Mutations in a minibinder against molybdenum cofactor biosynthesis protein C

Target, molybdenum cofactor biosynthesis protein C from Shouchella (possibly a single domain): MWRKQEGARTGLTELPKTNATSQQAIAKTSVQMNRDLYESLQRGALHEASVLENARAAGTLAAKKTSSVLPYCHFKPLSAVAISFDWKVGSGVWELLIEAEVKARHAATVDSEALMAATVTALAVFDSCKSISQSIVLGPCYLSRKRT

Starting design, a 91-residue minibinder: SDDEDEEIVFFMYLLRKFLSSKDKGEQKKIAKQLKKIAKKNKKIKKAFKEAGIKDADELIKIAKKEKKAGNKKGLKGSIKKLYKAFIKQLL

Predicted structure:
């Protein structure tokens, strides 16, 4: 038990224990499609599961390589990259929702790594599907929250 | 290494192309590439072991069965396990 007291410094005793053991960020984005593309994915013409798993892999690798692209985002080992997909379908909407959760045991934040994972996952879905549809739109990519 | 991780992602893209290809010549070329990569990539070999797949030759046989069955609802059995194992190896 180092130190002290106070509040200040620092400080590891001032953090919730879950916060002190890991850094986490969640990023969200989406891929907006038309009906023909959605149906091609659902019928297996594009092998939806392999499209999504390839995208998950690309997003996972992108999170790990963030420091290779963003030079002020220093390299850090990641302890988890969890990417999930969900469909928003109805009323003329065919949207693949993407969530990327990234964790590291390092004190530095992983906001950029989560954004990289989500963005590249969406881009990989676009890349796999672009021959079927000319109207694919990548949705806004944003940080959802950090656990404290 | 980074090279091994990039090869995993490439292998997964090749496998998807194999599964969706209707051209036997293309399938043969992709099968050759899958075998070459799997021979030298230790992380892919570990993923095969975790998924219960002996080698790339067995993977290709399984993939041909899935193509012929017309699987419309996603990945089944050993190929599903293999994709999960690939993601694990990327971390």
């Amino acid at each position: 038990m180092w130190r002290k007291q106070e509040g200040a410094r620092t400080g590891l005793t001032e953090l919730p224990k879950t916060n002190a053991t890991s850094q986490q960020a969640i990023a969200k984005t989406s891929v907006q499609m038309n009906r023909d593309l959605y149906e091609s994915l659902q019928r297996g013409a594009l092998h939806e599961a392999s499209v999504l798993e390839n995208a998950r892999a690309a997003g996972t690798l992108a999170a790990k390589k963030t420091s290779s692209v963003l030079p002020y985002c220093h390299f850090k080992p990641l302890s988890a990259v969890a990417i999930s997909f969900d469909w928003k379908v109805g009323s003329g909407v065919w949207e693949l929702l993407i969530e990327a959760e990234v964790k590291a045991r390092h004190a530095a934040t992983v906001d950029s790594e989560a954004l990289m994972a989500a963005t590249v996952t969406a881009l990989a879905v676009f890349d796999s599907c672009k021959s079927i549809s000319q109207s694919i739109v990548l949705g806004p990519c944003y940080l959802s929250r950090k656990r404290t | 290494s980074d090279d091994e991780d990039e090869e995993i992602v490439f292998f997964m893209y090749l496998l998807r192309k194999f599964l969706s290809s209707k051209d036997k010549g293309e399938q043969k070329k992709i099968a050759k590439q899958l075998k070459k990569i799997a021979k030298k990539n230790k992380k892919i070999k570990k993923a095969f072991k975790e998924a219960g797949i002996k080698d790339a030759d067995e993977l290709i046989k399984i993939a041909k069965k899935e193509k012929k069955a017309g699987n419309k609802k996603g990945l089944k059995g050993s190929i599903k396990k293999l994709y999960k194992a690939f993601i694990k190896q990327l971390l």

The site is a largely helical stretch of the target from R43 to K65, bordered by strand residues S79 to V81 and by S128 on another helix. The binder faces it mainly with helices 1 and 5. All structures and outcomes here are computed, and no binding was measured. Mutations always refer to the binder, and each candidate is built on and compared with the best design so far.

1. R16Q leaves predicted binding about the same. In helix 1, glutamine lies against target S50, V51 and N54 as arginine does, and adds hydrogen bonds to target N54 and S128. These bring no clear benefit, and arginine stays.

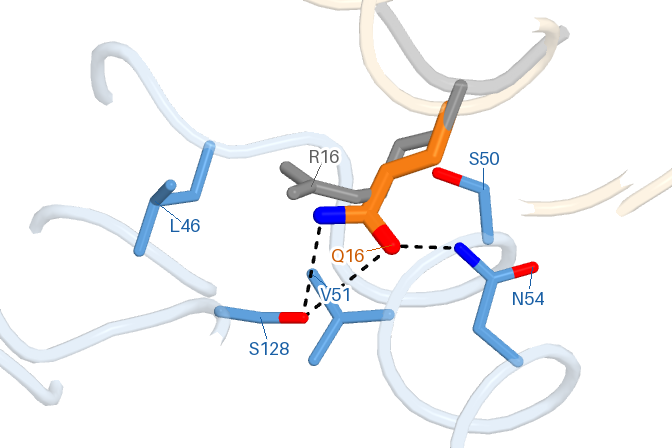
R16Q beside target S50, V51, N54 and S128, with the old side chain in gray, the new one in orange and target residues in blue. Only one of the repeated predictions is pictured each time, with dashes for its possible hydrogen bonds; the discussion ignores those that don't recur across predictions.

2. I87L is predicted to strengthen binding. Both side chains, in helix 5, rest on target R56 and A57, while contact with target E53 passes from binder M12 to binder L75. Leucine branches farther from the backbone and generally suits helices better, which may explain the gain. I87L is carried forward.

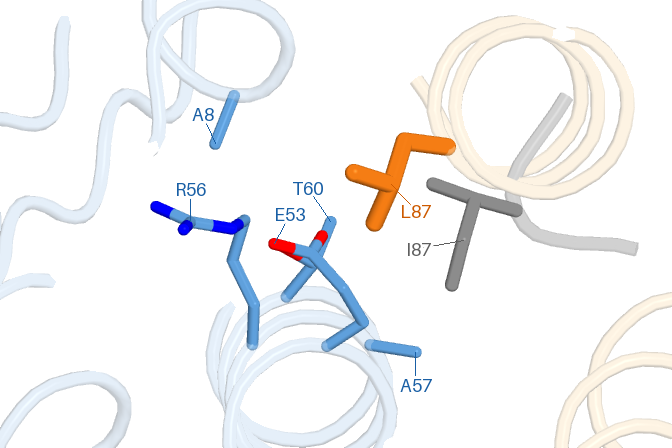
I87L with target E53, R56, A57 and T60.

3. With D5E, E6M, K72L and L91N, the candidate comes out behind in the prediction. E5 keeps the salt bridge to target K64 but leaves target L61. M6 lies against target L61 and K65 but cannot pair with the lysine's charge. Loop residue L72 meets target G44, and N91 trades nonpolar contact with target V81 for a hydrogen bond to its backbone. The lost salt bridge is one possible cause among several.

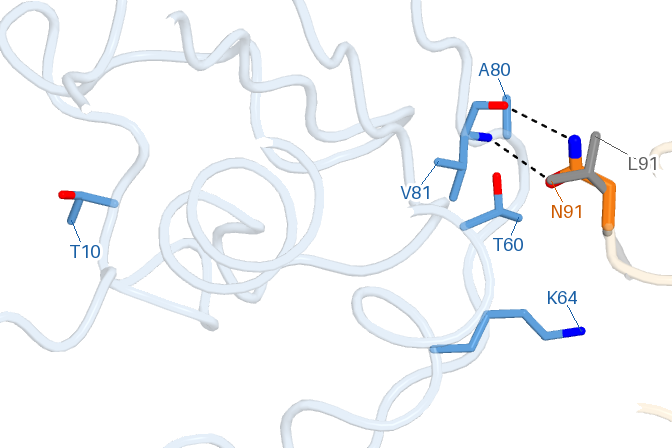
L91N with target T60, K64, A80 and V81.

4. D5E with R16P is expected to reduce affinity. E5 again keeps its salt bridge and loses target L61. In the best design so far, R16 donates a hydrogen bond to the backbone of target H47; proline loses this and the contact with target V51, retaining only S50. Proline also disrupts helices, although its effect cannot be separated from that of D5E.

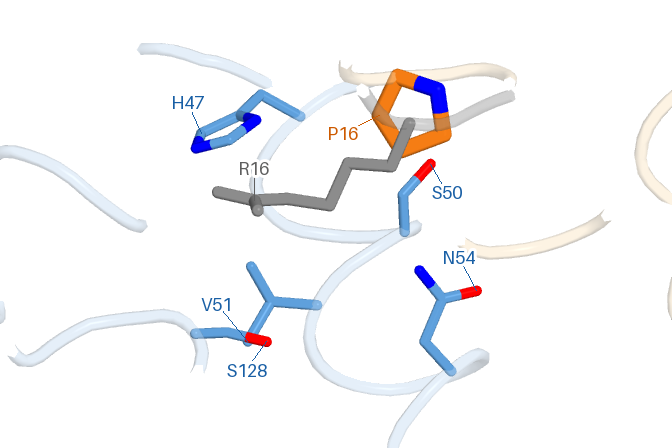
R16P with target H47, S50 and V51.

5. R16Q, now in a design containing L87, gives a predicted loss. Glutamine keeps target S50 and V51 and hydrogen-bonds to S128, but gives up the bond to the target H47 backbone. Arginine does not make that bond in the starting design, which may be why the same mutation is neutral in candidate 1.

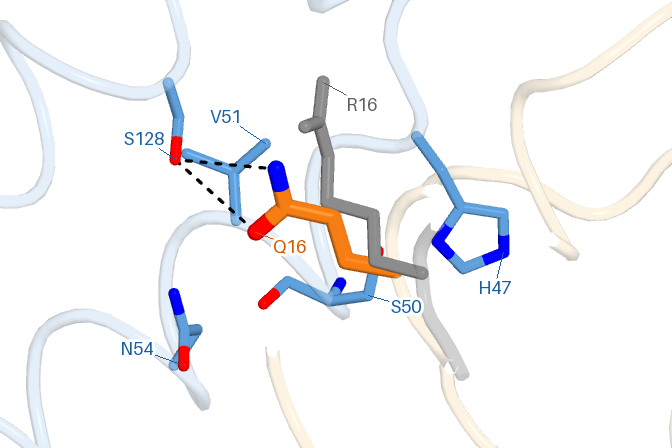
R16Q with target H47, S50, V51 and S128.

6. E6Y is predicted to weaken binding. Near the start of helix 1, glutamate lies along target K65 and forms a salt bridge with it, whereas tyrosine only grazes target L61. Binder D2 takes over the pairing with K65, but apparently does not make up for the loss.

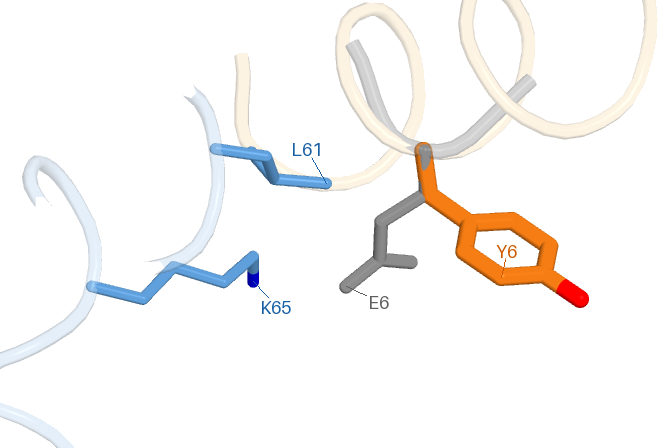
E6Y with target L61 and K65.

7. R16L comes out behind in the prediction. Leucine covers target S50, V51 and N54, but its side chain cannot donate a hydrogen bond to the target H47 backbone. Binder S20 bonds to that backbone instead, yet nonpolar contact plus this substitute seems to be worth less than the arginine.

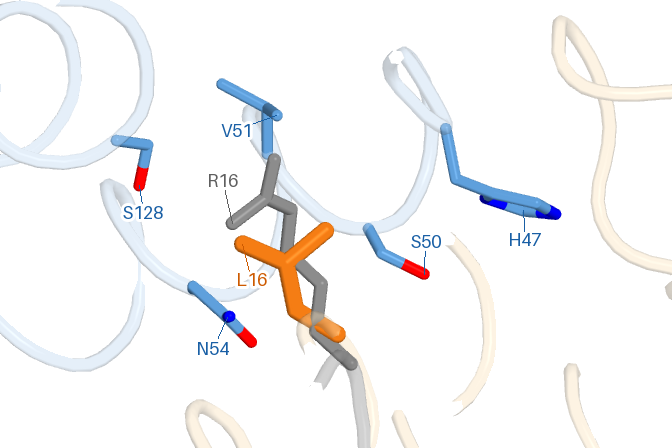
R16L with target H47, S50, V51 and N54.

8. D5I, M12S, R16Y and I79Y together give a predicted loss. I5 gives up the salt bridge to target K64, and the small S12 hydrogen-bonds to target N54 but no longer reaches A57. Y16 spreads over target L46, S50, V51 and S128, bonding to the backbone of S128 instead of H47. In helix 5, Y79 loses isoleucine's contact with target L46. Each mutation sacrifices something, so none can be singled out.

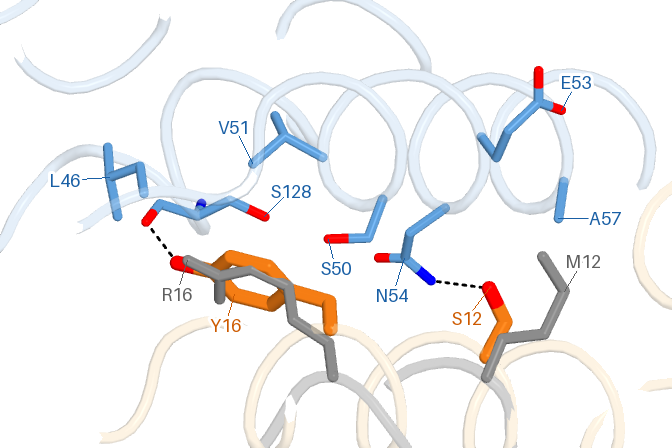
R16Y and M12S with target L46, S50, V51, N54, A57 and S128.

9. G74L makes little difference to predicted affinity. The loop glycine only brushes target L46 and A49, and leucine finds no lasting contact. The added nonpolar bulk appears to go unused, and glycine is retained.

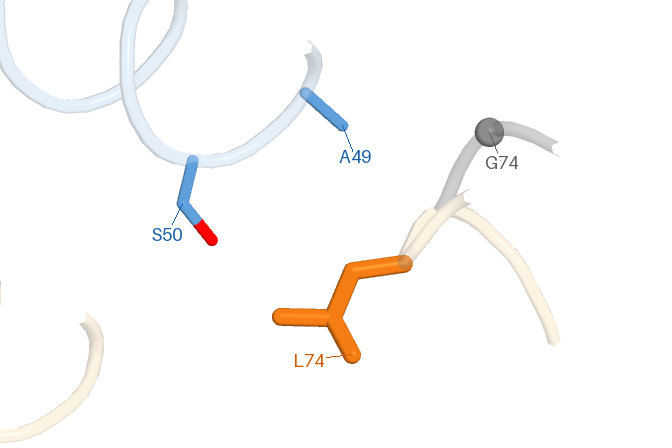
G74L near target A49 and S50, with the old binder laid onto the new pose.

10. V9P, L19M, E66K and K84R are expected to reduce affinity sharply. In helix 1, P9 keeps target L61 but loses A57. M19 and helix 4 residue K66 both lose contact with target L46, and position 84 stays clear of the target. The whole binder shifts, plausibly because a proline within helix 1 coincides with poorer coverage of L46.

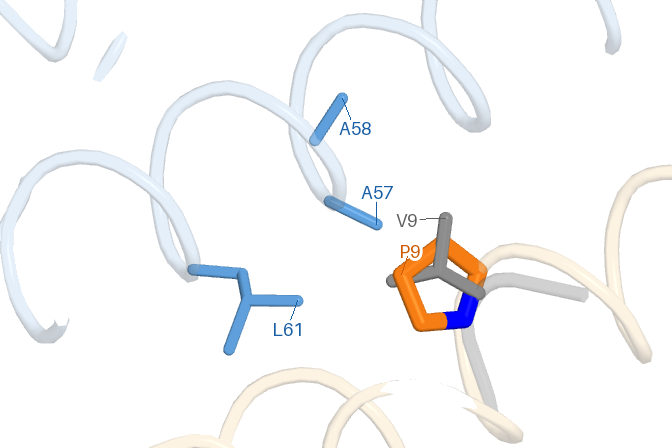
V9P with target A57, A58 and L61.

11. For E6D, R16Y, G70V and K72N, the result is a large predicted loss. The shorter D6 keeps the salt bridge to target K65 but no longer lies along its side chain. Y16 again exchanges the backbone bond at target H47 for one at S128. In the loop, V70 makes no lasting contact and N72 bonds to the target L46 backbone. Replacing a flexible glycine may strain this loop, but the contributions are not separable.

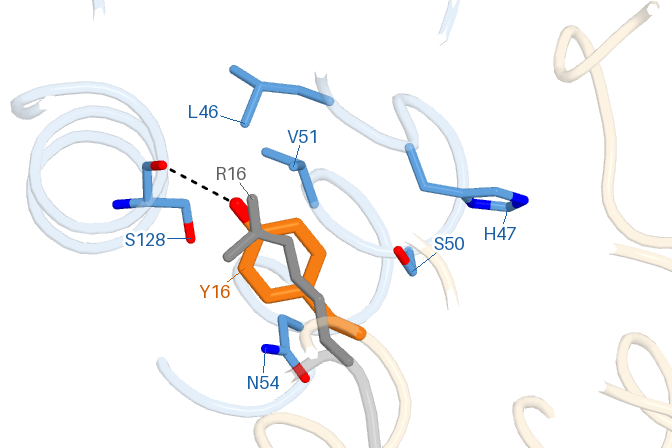
R16Y with target H47, S50, V51 and S128.

12. Y83F falls far behind in the prediction. In helix 5, both rings lie against target S50 and E53, although binder Y13 loses target N54 and binder L75 loses target E53. The missing hydroxyl may suit these polar surroundings, but it makes no evident hydrogen bond to the target, and the contacts do not explain so large an effect.

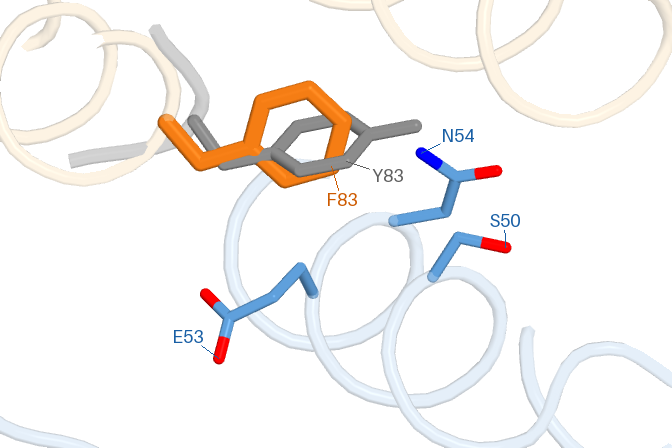
Y83F with target S50, E53 and N54.

13. K84M with L91F is predicted to weaken binding greatly. Position 84 has no lasting target contact in either form. The terminal phenylalanine leaves target V81 for T10, G11 and L12, while helix 1 loses packing against target N54, L61 and K65. The larger ring may disturb how the binder sits, though K84M could also contribute.

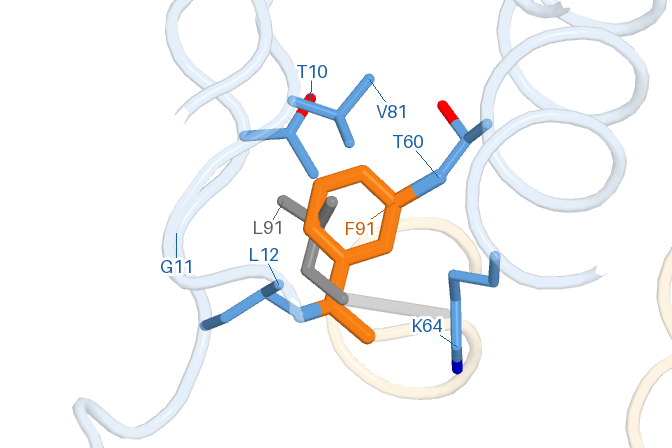
L91F with target T10, G11, L12 and V81.

14. V9A alone gives a large predicted loss. Valine spans target A57 and L61, whereas alanine leaves A57 and scarcely reaches L61. Removing two methyl groups probably leaves this nonpolar patch between the helices underfilled.

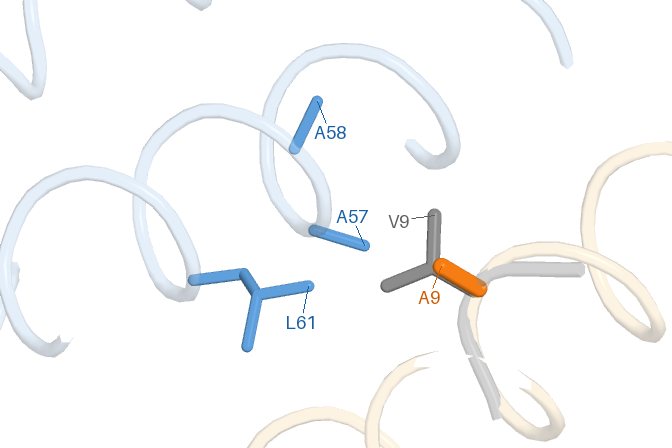
V9A with target A57, A58 and L61.

15. Y13F with S20K is expected to enhance affinity. In helix 1, F13 keeps contact with target N54 and adds A58, a nonpolar neighbor that may suit a ring without a hydroxyl. K20, like serine, rests on target H47, and binder R16 now packs there too. Either mutation could be responsible, and both are carried forward.

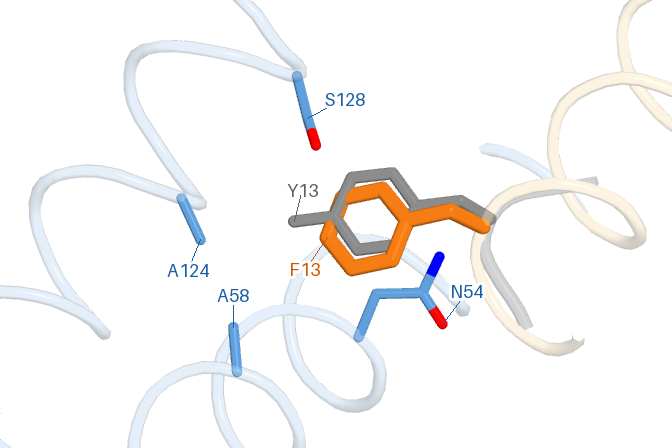
Y13F with target N54, A58, A124 and S128.

16. R16M is predicted to weaken binding. Methionine retains target S50 and V51 but loses both the packing and the backbone hydrogen bond at H47. As with the other replacements made since I87L, the result suggests that arginine's long reach and hydrogen-bonding tip matter here.

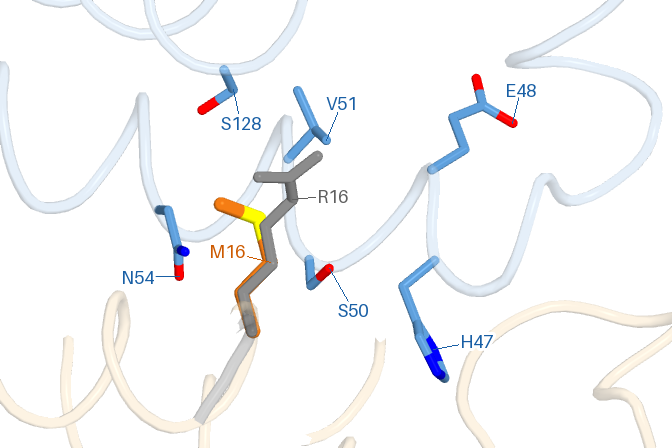
R16M with target H47, S50 and V51.

17. L87Q comes out about level in the prediction. Glutamine stays against target R56 and exchanges contact with A57 for a hydrogen bond to T60, while binder F13 loses target A58. The polar gain and nonpolar losses appear to cancel, so leucine is retained.

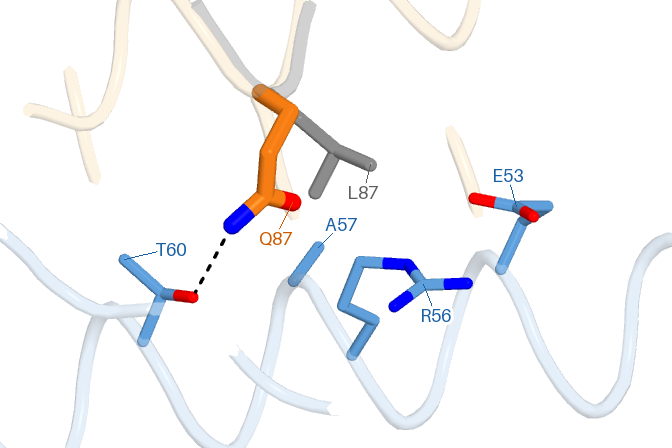
L87Q with target R56, A57 and T60.

18. I37L, N71A, K73S and L87Q together come out ahead in the prediction. L37, in helix 2, is away from the target. In the loop, A71 loses a backbone-to-backbone hydrogen bond with target A45, while S73 gains a bond to the target L46 backbone, which lysine lacks. Q87 again bonds to target T60, and binder L91 adds a hydrogen bond with target K64. Because L87Q alone is neutral, the gain probably involves the other mutations or their combination with it. All four are carried forward.

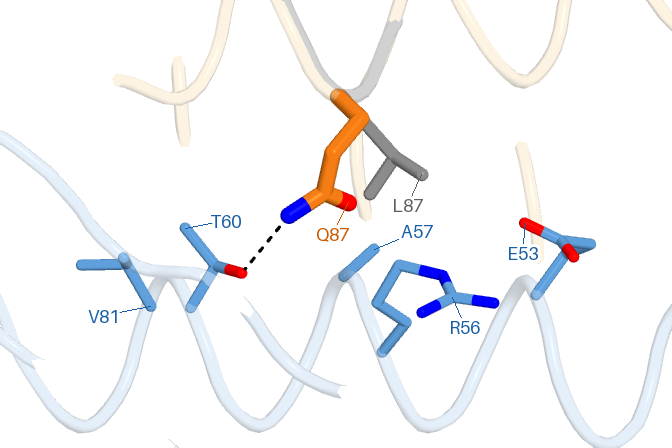
L87Q with target E53, R56, A57 and T60.

19. V9L with L90N gives a large predicted loss. Beforehand, V9 covers target A57 and L61, and L90 in helix 5 also rests on A57 and makes a backbone hydrogen bond with target K64. The candidate cannot be placed reliably on the target, so its contacts are unknown. Crowding at position 9 or polarity at position 90 could each spoil the packing around A57.

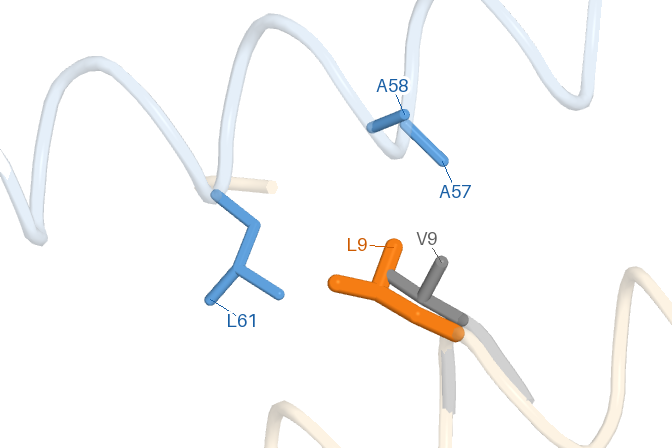
V9L with target A57, A58 and L61, with the variant laid onto the earlier design's pose.

The best design overall is candidate 18, which carries Y13F, S20K, I37L, N71A, K73S and I87Q (by way of leucine). It comes out far ahead of the starting design in the prediction, with a confidently modelled interface.

Final design: SDDEDEEIVFFMFLLRKFLKSKDKGEQKKIAKQLKKLAKKNKKIKKAFKEAGIKDADELIKIAKKEKKAGAKSGLKGSIKKLYKAFQKQLL

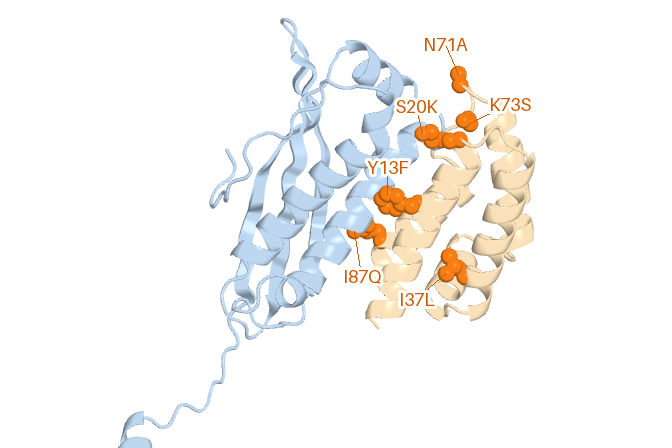
The final complex, with the target in pale blue, the binder in pale orange and side chains that differ from the start as orange spheres.

For this target, the predictions favor nonpolar packing around target A57 and L61, flanked by polar contacts. Binder V9, M12 and L90 cover this patch, with the clearest evidence for valine at position 9. Acidic residues at binder positions 5 and 6 pair with target K64 and K65. Toward the other end, the predictions favor binder R16 reaching the target H47 backbone, and tyrosine at position 83 against target E53. Binder L19, E66 and I79 surround target L46. Binder F13, K20 and S73 are favored only as parts of combinations, while position 87 accepts leucine against target A57 or glutamine bonded to target T60.

The predictions argue against shrinking binder V9, removing the hydroxyl of Y83, replacing E6 with tyrosine, or replacing R16 once it bonds to target H47. Prolines in helix 1 and replacements of L90 or L91 also accompany predicted losses, though only alongside other mutations.